# Shaping an antibody against a Pseudomonas DUF1652 protein

Our target is a DUF1652 domain-containing protein from Pseudomonas, possibly just one domain of it. The site we will look at spans a helical stretch, neighbouring strands and loops, and the end of the chain.

Target sequence: MHSKPDIQRVLETAFLPSRCECIIGANDSFSVKLINPASGDIELYVANMPLSELSTSRSIARLVLSLREQRDLMGKMELSMRRLG

Our binder is an antibody Fv, numbered sequentially along each chain, and it starts without a reliable pose.

Starting sequences: VH: EVQLVESGGALVQPGRSLRLSCAASGFTDGRRFTHWVRQAPGKGLEWVSGIGQSGSNKGYADSVKGRFTISRDNAKNSLYLQVNSLRAEDTALYYCVKLILPFRTVTPTLYLDGYWGQGTLVTVSS VL: DIVMTQFPLSLPVTPGEPASISCRSSQSLLLTPDYILLDWYLQKPGQSPQLLIYLASARASGVPDRFSGSGSGTDFTLKISRVEAEDVGVYYCMQSLQGPTFGQGTRLEIK

Structure prediction before any mutation:
Amino acid sequence: MHSKPDIQRVLETAFLPSRCECIIGANDSFSVKLINPASGDIELYVANMPLSELSTSRSIARLVLSLREQRDLMGKMELSMRRLG
Amino acid sequence: EVQLVESGGALVQPGRSLRLSCAASGFTDGRRFTHWVRQAPGKGLEWVSGIGQSGSNKGYADSVKGRFTISRDNAKNSLYLQVNSLRAEDTALYYCVKLILPFRTVTPTLYLDGYWGQGTLVTVSS
Amino acid sequence: DIVMTQFPLSLPVTPGEPASISCRSSQSLLLTPDYILLDWYLQKPGQSPQLLIYLASARASGVPDRFSGSGSGTDFTLKISRVEAEDVGVYYCMQSLQGPTFGQGTRLEIK
Repeated sequence: MHSKPDIQRVLETAFLPSRCECIIGANDSFSVKLINPASGDIELYVANMPLSELSTSRSIARLVLSLREQRDLMGKMELSMRRLG
Repeated sequence: EVQLVESGGALVQPGRSLRLSCAASGFTDGRRFTHWVRQAPGKGLEWVSGIGQSGSNKGYADSVKGRFTISRDNAKNSLYLQVNSLRAEDTALYYCVKLILPFRTVTPTLYLDGYWGQGTLVTVSS
Repeated sequence: DIVMTQFPLSLPVTPGEPASISCRSSQSLLLTPDYILLDWYLQKPGQSPQLLIYLASARASGVPDRFSGSGSGTDFTLKISRVEAEDVGVYYCMQSLQGPTFGQGTRLEIK
């Protein structure tokens, strides 16, 4: 079983060079904020995820893949907006 | 608490200009695209312009290209629309809207809602 | 531009009966194979629009389960299994694959 500091360390490492801020909330929830290191812009913010679903290395790996997909989707949306301008 | 407040709408003559403003509070989520959407009296919703979080990606509807300019001030958490060369067909309630891409790996309400202000009315009449 | 075509434009209903609204896009709304960027909004009289359905079929928070969305590719449907008086308003489909565009709206009214 992974501790809260262990989950935080895994997420921070998995998203380098982006800065990952993990925030532990009430009711065993957490939030993840990925920040572009050059601009300081938020690349992705996902809030209120249940820690109870992150008890194994496999569930943490699934979260990392999901967050990468979400960041990629945000990037595609940003490029789509740019094309209309 | 998330709030969007539009301002700057007025009654003006054709050919004049206005600057519409949208003040946002309670937002820390960088996944939102910010837009102006307008609604003419008794008509449907029409996208006018959008801007990405960085401010470098901007888009305009064909009906307003060359006349309208969108901008943002991240320090003031504000969105602006400079509306020039106004025409009668620009008469509408202008909404400030923050849209977010919902994700299949669902987390609470922040990802499930688009946020709309109350609108600011622009009337273009001689 | 992605054109969104909505029908019917006017939908008078008897309370307690089902209602169905259709939306067609001029091109596919897939961002990826798993993400369909089609949303449904309700604008009640005198209010700003509020989200009902996202990703074509997912209900937004607080939306009753009598509302359901379906469809893929370019053809989408919003269904209300039993219309209630509070459902009156104008329904819009919206794509967000590009700069957002809306259908013309469907006015749902009580007969």

Nothing here is measured: every structure and every effect is a prediction. We compare each mutant with the working design, the best one so far.

## 1. An aromatic residue in CDR-H3

Heavy-chain Y111F scores level with the starting design. Removing the hydroxyl leaves the pose unresolved, so we keep tyrosine.

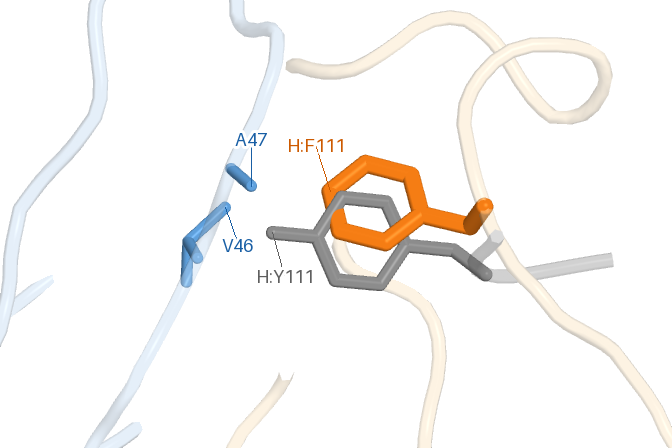
Heavy-chain Y111F is overlaid near target Val46 and Ala47, with the old side chain gray, the new one orange and the target blue. In every panel, a dashed line is a polar contact in that particular model; the text goes by what most predictions agree on, which may be fewer bonds.

## 2. A threonine in CDR-H3

With heavy-chain T107L, predicted affinity is essentially unchanged. A greasier side chain still gives no dependable pose, and threonine stays.

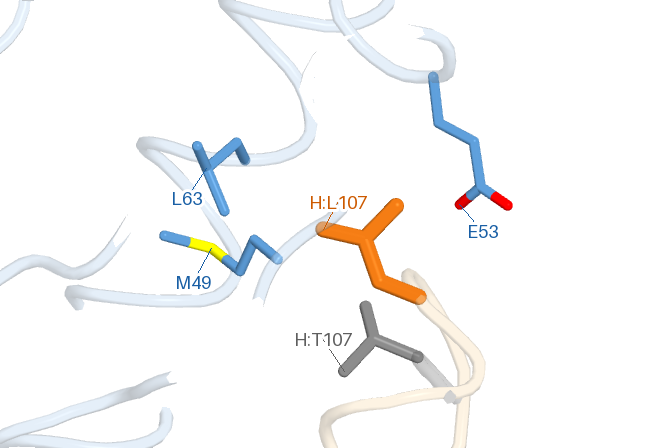
Heavy-chain T107L is overlaid near target Met49, Glu53 and Leu63.

## 3. CDR-H2, CDR-H3 and CDR-L1

Heavy-chain I51L/V106R with light-chain L31E comes out ahead in the prediction and becomes the working design. Now we have a pose. Light-chain Glu31 forms a salt bridge with target Lys76, heavy-chain Leu51 grazes target Met81, and heavy-chain Arg106 lies against target Arg62 despite their like charges. We cannot assign the credit to any one mutation.

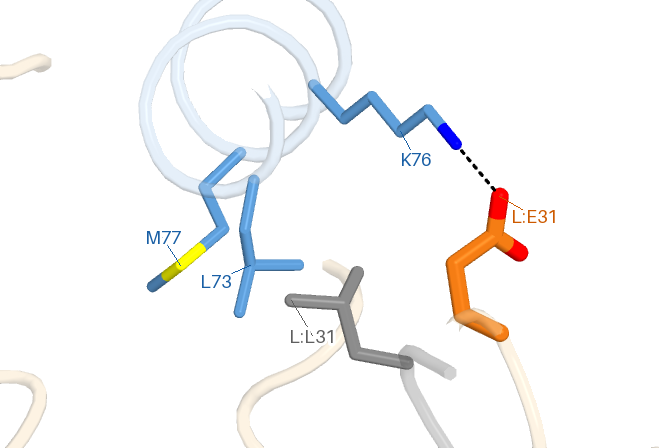
Light-chain L31E appears with target Leu73, Lys76 and Met77.

## 4. A glutamine in CDR-H2

Heavy-chain Q53E is inferior by the score, and the pose becomes uncertain. The glutamine hydrogen-bonds to the backbone of target Ile42 and rests on target Met74, while its own backbone bonds to target Glu78. Glutamate probably suffers because it cannot donate a side-chain hydrogen bond and brings negative charge to an acidic patch.

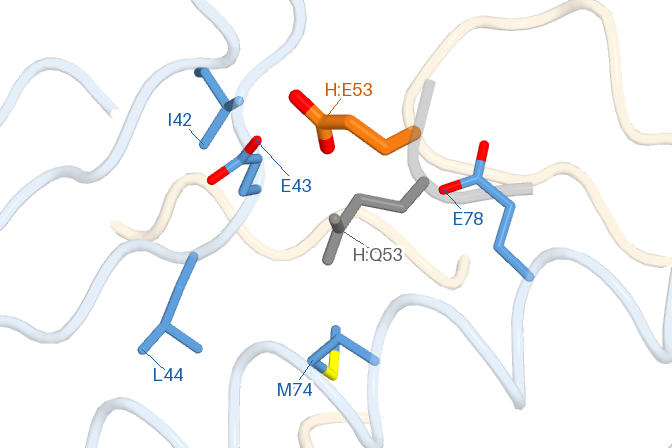
Heavy-chain Q53E appears with target Ile42, Met74 and Glu78.

## 5. CDR-H1 and CDR-H2

Heavy-chain F33N/K58R/G59N scores far below the working design, with no trustworthy pose. In the working design, heavy-chain Phe33 covers target Met74, Lys58 pairs backbones with target Gly85, and Gly59 skims target Met81, Leu84 and Gly85. Losing the ring or crowding the glycine's position could each be costly.

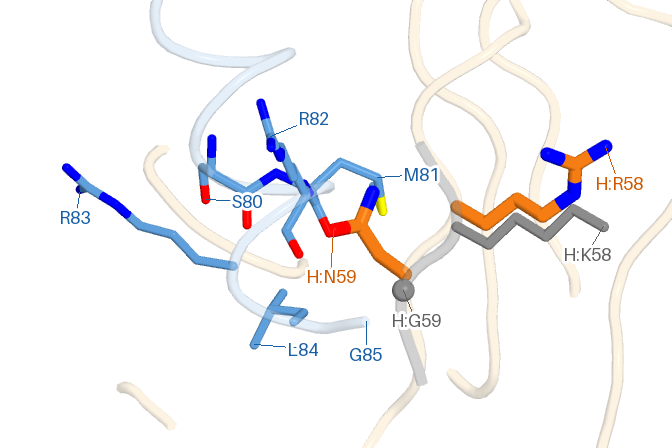
Heavy-chain K58R/G59N is laid onto the earlier pose near target Met81, Leu84 and Gly85.

## 6. An aspartate in CDR-H3

Predicted affinity increases with heavy-chain D113T, so we carry it forward. Neither residue holds a steady contact with the target, which suggests an indirect effect, perhaps on loop shape. Elsewhere, heavy-chain Phe33 takes over from Asn57 against target Glu78, and light-chain Glu31 reaches target Leu73.

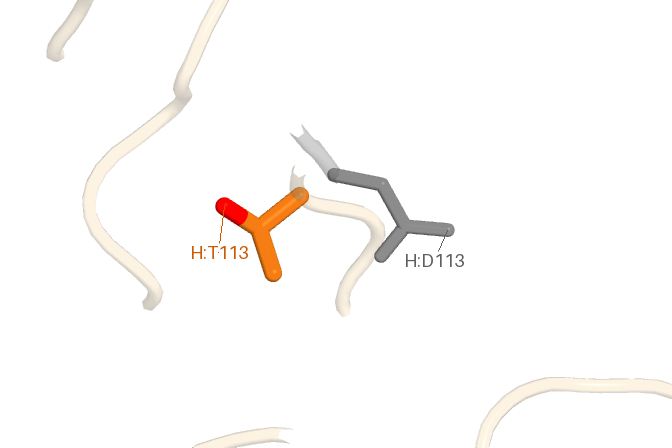
Heavy-chain D113T is shown, with no target residue close enough to draw.

## 7. CDR-H3 and CDR-L3

Heavy-chain P102V/T105G with light-chain Q98N comes out behind in the prediction. The pose shifts. Heavy-chain position 102 loses its backbone bond to target Gln70, and glycine gives up threonine's hydrogen bond and packing with target Glu53. Light-chain Asn98 gains a hydrogen bond to target Ser80, apparently too little compensation.

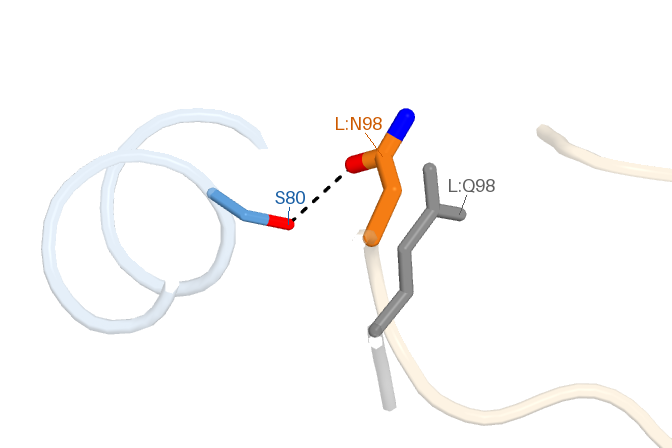
Light-chain Q98N appears with target Ser80.

## 8. Position 53 in CDR-H2

On the updated working design, heavy-chain Q53E is less likely to bind, by the model. The backbone bond to target Glu78 survives, but the contacts with target Ile42 and Met74 go, consistent with a need for the amide.

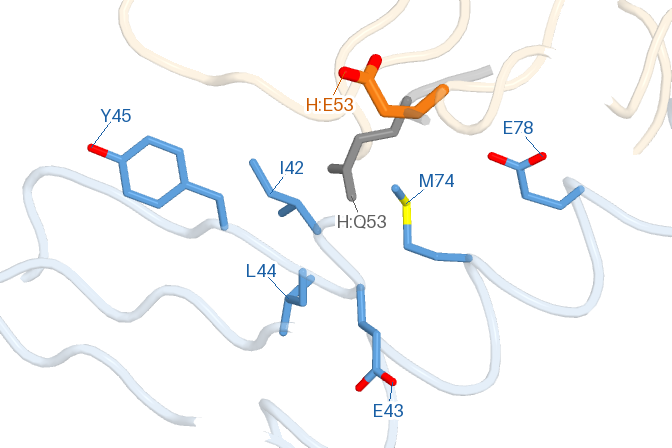
Heavy-chain Q53E appears with target Ile42, Glu43, Met74 and Glu78.

## 9. The start of CDR-H3

Heavy-chain L99V is far inferior by the score, and the model can no longer place the antibody. The leucine has no steady target contact, so contacts do not explain this. It may support the loop from within.

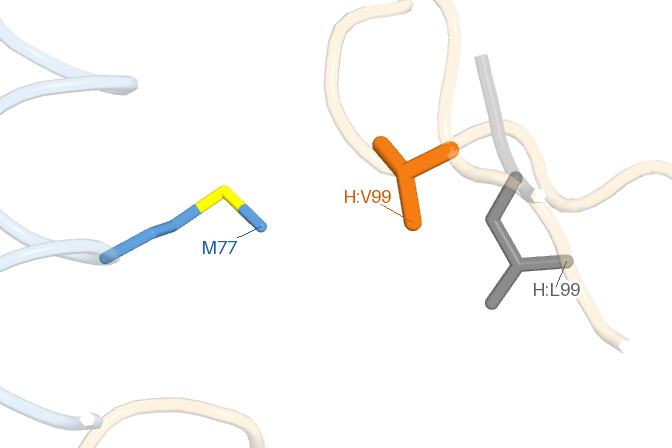
Heavy-chain L99V appears near target Met77.

## 10. CDR-H1 and CDR-L1

For heavy-chain D29N with light-chain T32R/P33L, predicted affinity decreases sharply. No reliable pose remains. Beforehand, heavy-chain Asp29 brushes target Tyr45 and Ala47, while light-chain Thr32 rests on target Glu69 and Pro33 just reaches it. Arginine might seem to suit that glutamate, but added bulk and the loss of proline may disturb the loop.

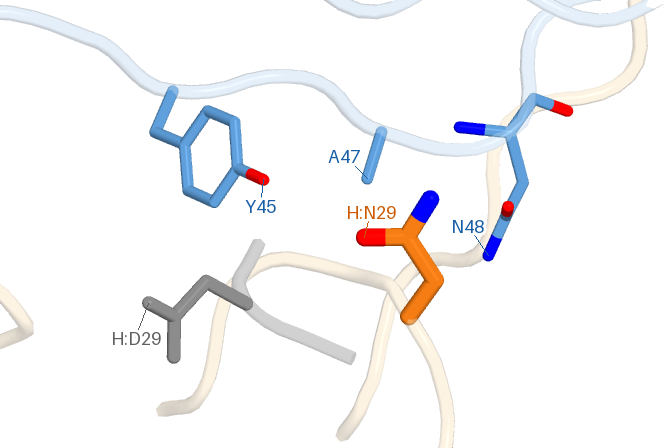
Heavy-chain D29N is laid onto the earlier pose near target Tyr45, Ala47 and Asn48.

## 11. CDR-H2, CDR-H3 and CDR-L3

Heavy-chain S54N/P102V with light-chain Q98N is superior by the score, and we keep all three. Where serine made a backbone bond to target Glu78, heavy-chain Asn54 nestles against target Asp41 and Ile42 and hydrogen-bonds to the Ile42 backbone. Heavy-chain Val102 again loses the bond to target Gln70, and light-chain Asn98 only grazes target Ser80.

Two of these mutations also appear in mutant 7. The difference therefore points to gaining heavy-chain Asn54, keeping Thr105, or both.

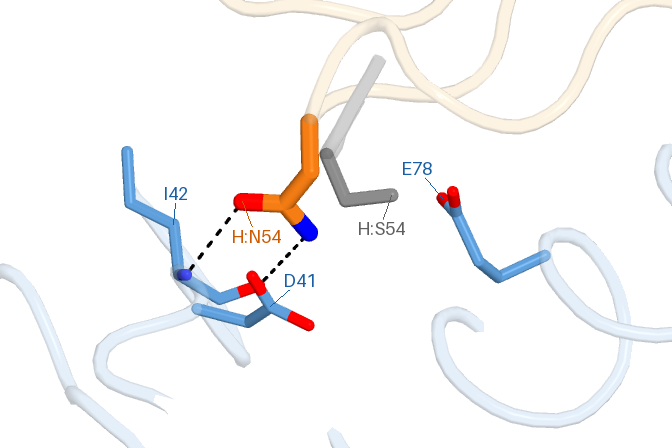
Heavy-chain S54N appears with target Asp41, Ile42 and Glu78.

## 12. CDR-H2 and CDR-L1

Heavy-chain G50V/Q53L with light-chain E31Q comes out far behind in the prediction. Heavy-chain Val50 presses more closely on target Met81, and Leu53 meets target Met74 but loses the bond to target Ile42. Light-chain Gln31 touches target Leu73 and trades the salt bridge with target Lys76 for a hydrogen bond. The new packing may not repay the polar loss, although the causes are entangled.

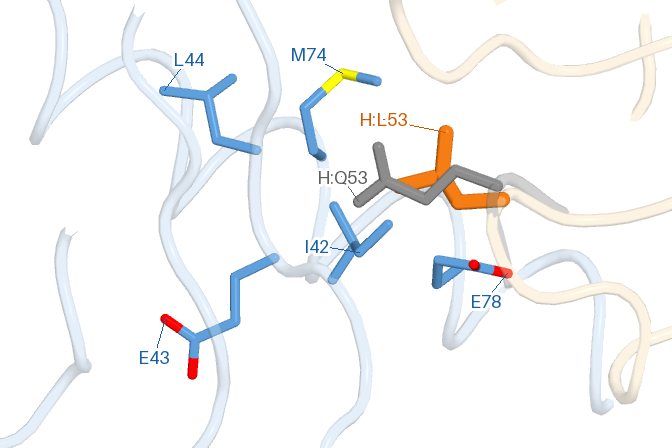
Heavy-chain Q53L appears with target Ile42, Met74 and Glu78.

## 13. Larger side chains in three loops

Heavy-chain L51F/L112F with light-chain D34R scores below the working design. Locally, things look attractive: heavy-chain Phe112 gains packing on target Met74 and Met77, and light-chain Arg34 turns a like-charge approach to target Glu69 into a salt bridge. Heavy-chain position 51 still just skims target Met81. But heavy-chain Phe33, Leu101 and Phe103 each lose a contact, so the bulk may unsettle neighbours.

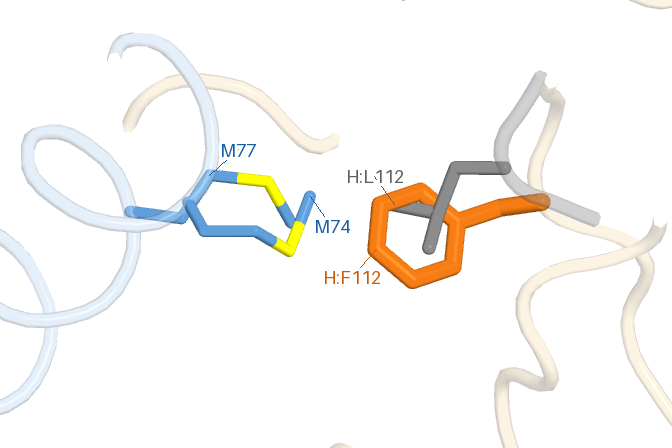
Heavy-chain L112F appears with target Met74 and Met77.

## 14. CDR-H1 and CDR-H3

By the model, heavy-chain R32Y/L101F/T113D is less likely to bind. Tyrosine loses arginine's contact with target Tyr45. Phenylalanine meets target Met74 but abandons the leucine's seat on target Leu44, Val46 and Gln70. The returning aspartate, still without a steady contact, undoes the mutation favored in mutant 6. Any of these could contribute.

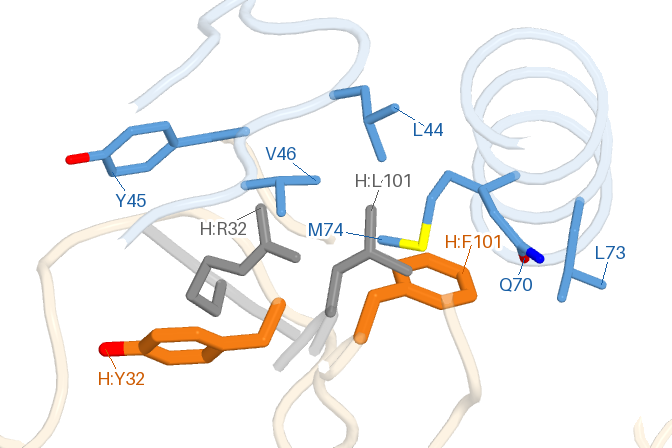
Heavy-chain R32Y/L101F appears with target Leu44, Tyr45, Val46, Gln70 and Met74.

## 15. Position 53 beside Asn54

With heavy-chain Q53E in this background, predicted affinity decreases. Once more the backbone bond to target Glu78 holds while the bond to target Ile42 disappears. The neighbouring asparagine does not seem to make glutamine dispensable.

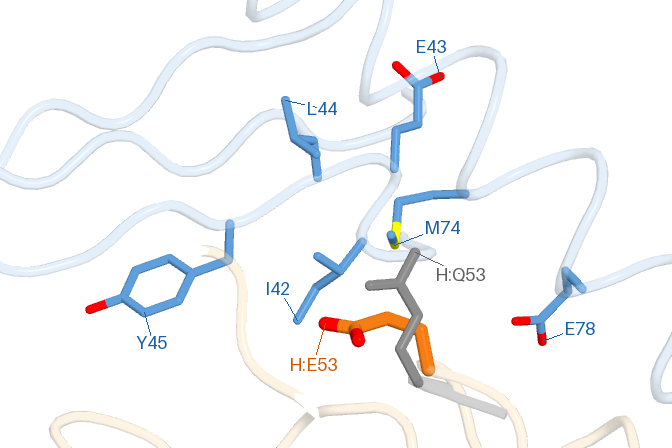
Heavy-chain Q53E appears with target Ile42, Glu43 and Glu78.

## 16. Charges in CDR-H2 and CDR-L1

Heavy-chain G50E with light-chain E31D/L37R scores far below the working design and has no convincing pose. Heavy-chain Gly50 and light-chain Leu37 lie at the edges of target Met81 and Leu73, respectively, where charges may be hard to bury. Aspartate also shortens the side chain that pairs with target Lys76.

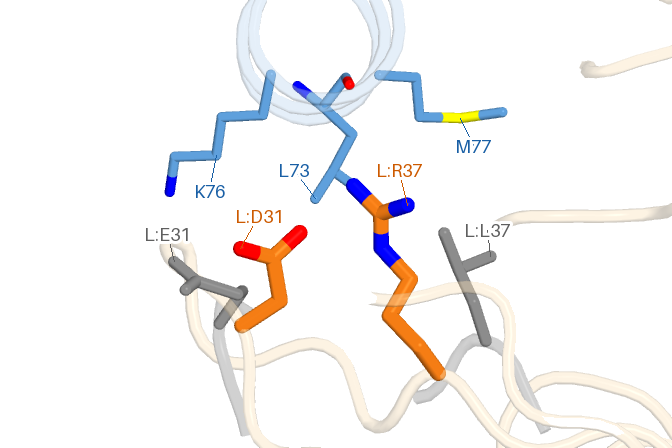
Light-chain E31D/L37R is laid onto the earlier pose near target Leu73, Lys76 and Met77.

## 17. An arginine in CDR-H1

Heavy-chain R31V comes out behind in the prediction. Arginine lies against target Ile42, and valine is presumably too short to do so. Heavy-chain Phe33 also slips off target Met77 and Glu78, despite some new packing elsewhere.

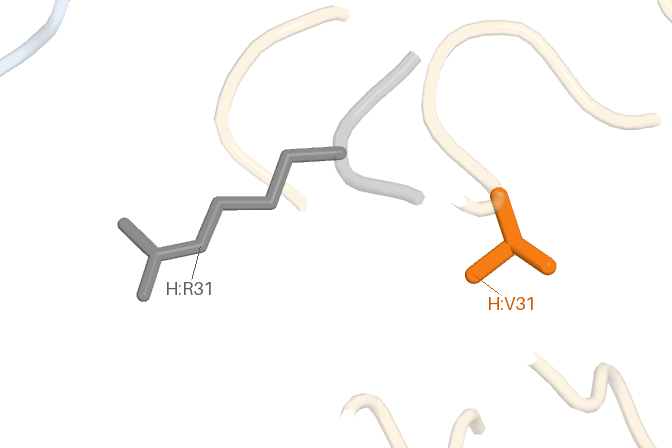
Heavy-chain R31V is overlaid, with no target residue close enough to draw.

## 18. Position 31 in CDR-L1

Light-chain E31L scores above the working design and replaces it. The salt bridge with target Lys76 goes, and the original leucine returns to sit on target Leu73. In this background, hydrophobic contact seems worth more than an ion pair that must compete with water.

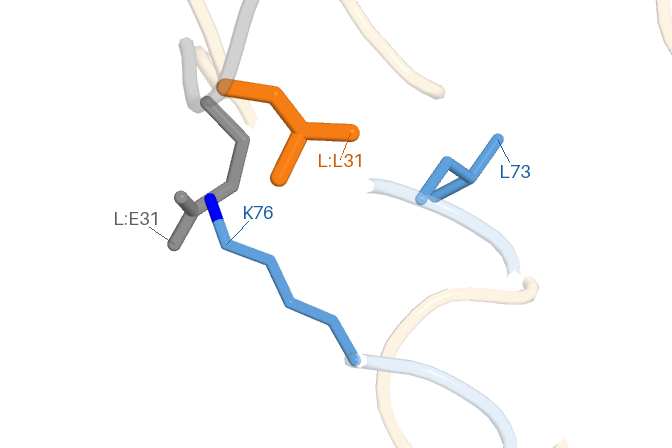
Light-chain E31L appears with target Leu73 and Lys76.

## What this target wants

Mutant 18 is our overall best, scoring far above the start with a moderately confident interface. It carries heavy-chain I51L/S54N/P102V/V106R/D113T and light-chain Q98N.

Final sequences: VH: EVQLVESGGALVQPGRSLRLSCAASGFTDGRRFTHWVRQAPGKGLEWVSGLGQNGSNKGYADSVKGRFTISRDNAKNSLYLQVNSLRAEDTALYYCVKLILVFRTRTPTLYLTGYWGQGTLVTVSS VL: DIVMTQFPLSLPVTPGEPASISCRSSQSLLLTPDYILLDWYLQKPGQSPQLLIYLASARASGVPDRFSGSGSGTDFTLKISRVEAEDVGVYYCMQSLNGPTFGQGTRLEIK

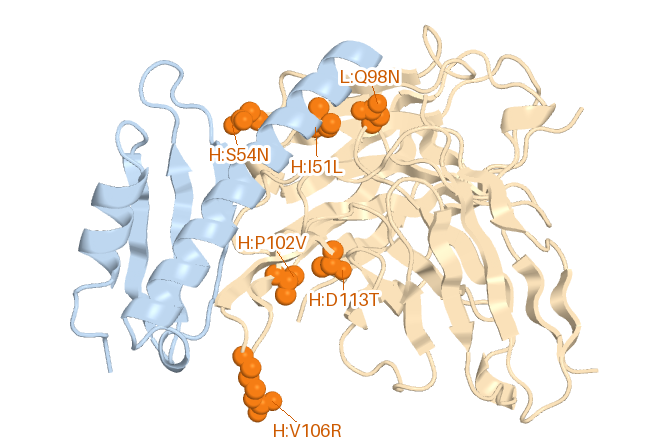
The final complex has the target in pale blue, the binder in pale orange and the side chains that differ from the start as orange spheres.

The predictions favor broad hydrophobic coverage. On the heavy chain, Phe33 covers target Met74 and Met77, and Leu101 sits on target Leu44 and Val46. Heavy-chain Phe103, against target Met49, Pro50 and Leu54, and Leu110, against target Val46, Leu63 and Leu67, extend that surface, though neither is tested by mutation. Light-chain Leu31, Tyr35 and Leu37 gather around target Leu73.

At the acidic patch, the predictions favor neutral amides: heavy-chain Gln53 and Asn54 bond to the target Ile42 backbone, and Asn57 to target Glu78 and Arg82. They also prefer long arginine to valine at heavy-chain 31 and, away from direct contact, leucine at heavy-chain 99 and threonine at 113.

The clearest thing to avoid is glutamate at heavy-chain 53. Replacing heavy-chain Gly50 or Gly59 also looks risky, though we only see that in combinations. And a salt bridge alone is a poor reason to keep a mutation: the model prefers leucine on target Leu73 to glutamate on target Lys76.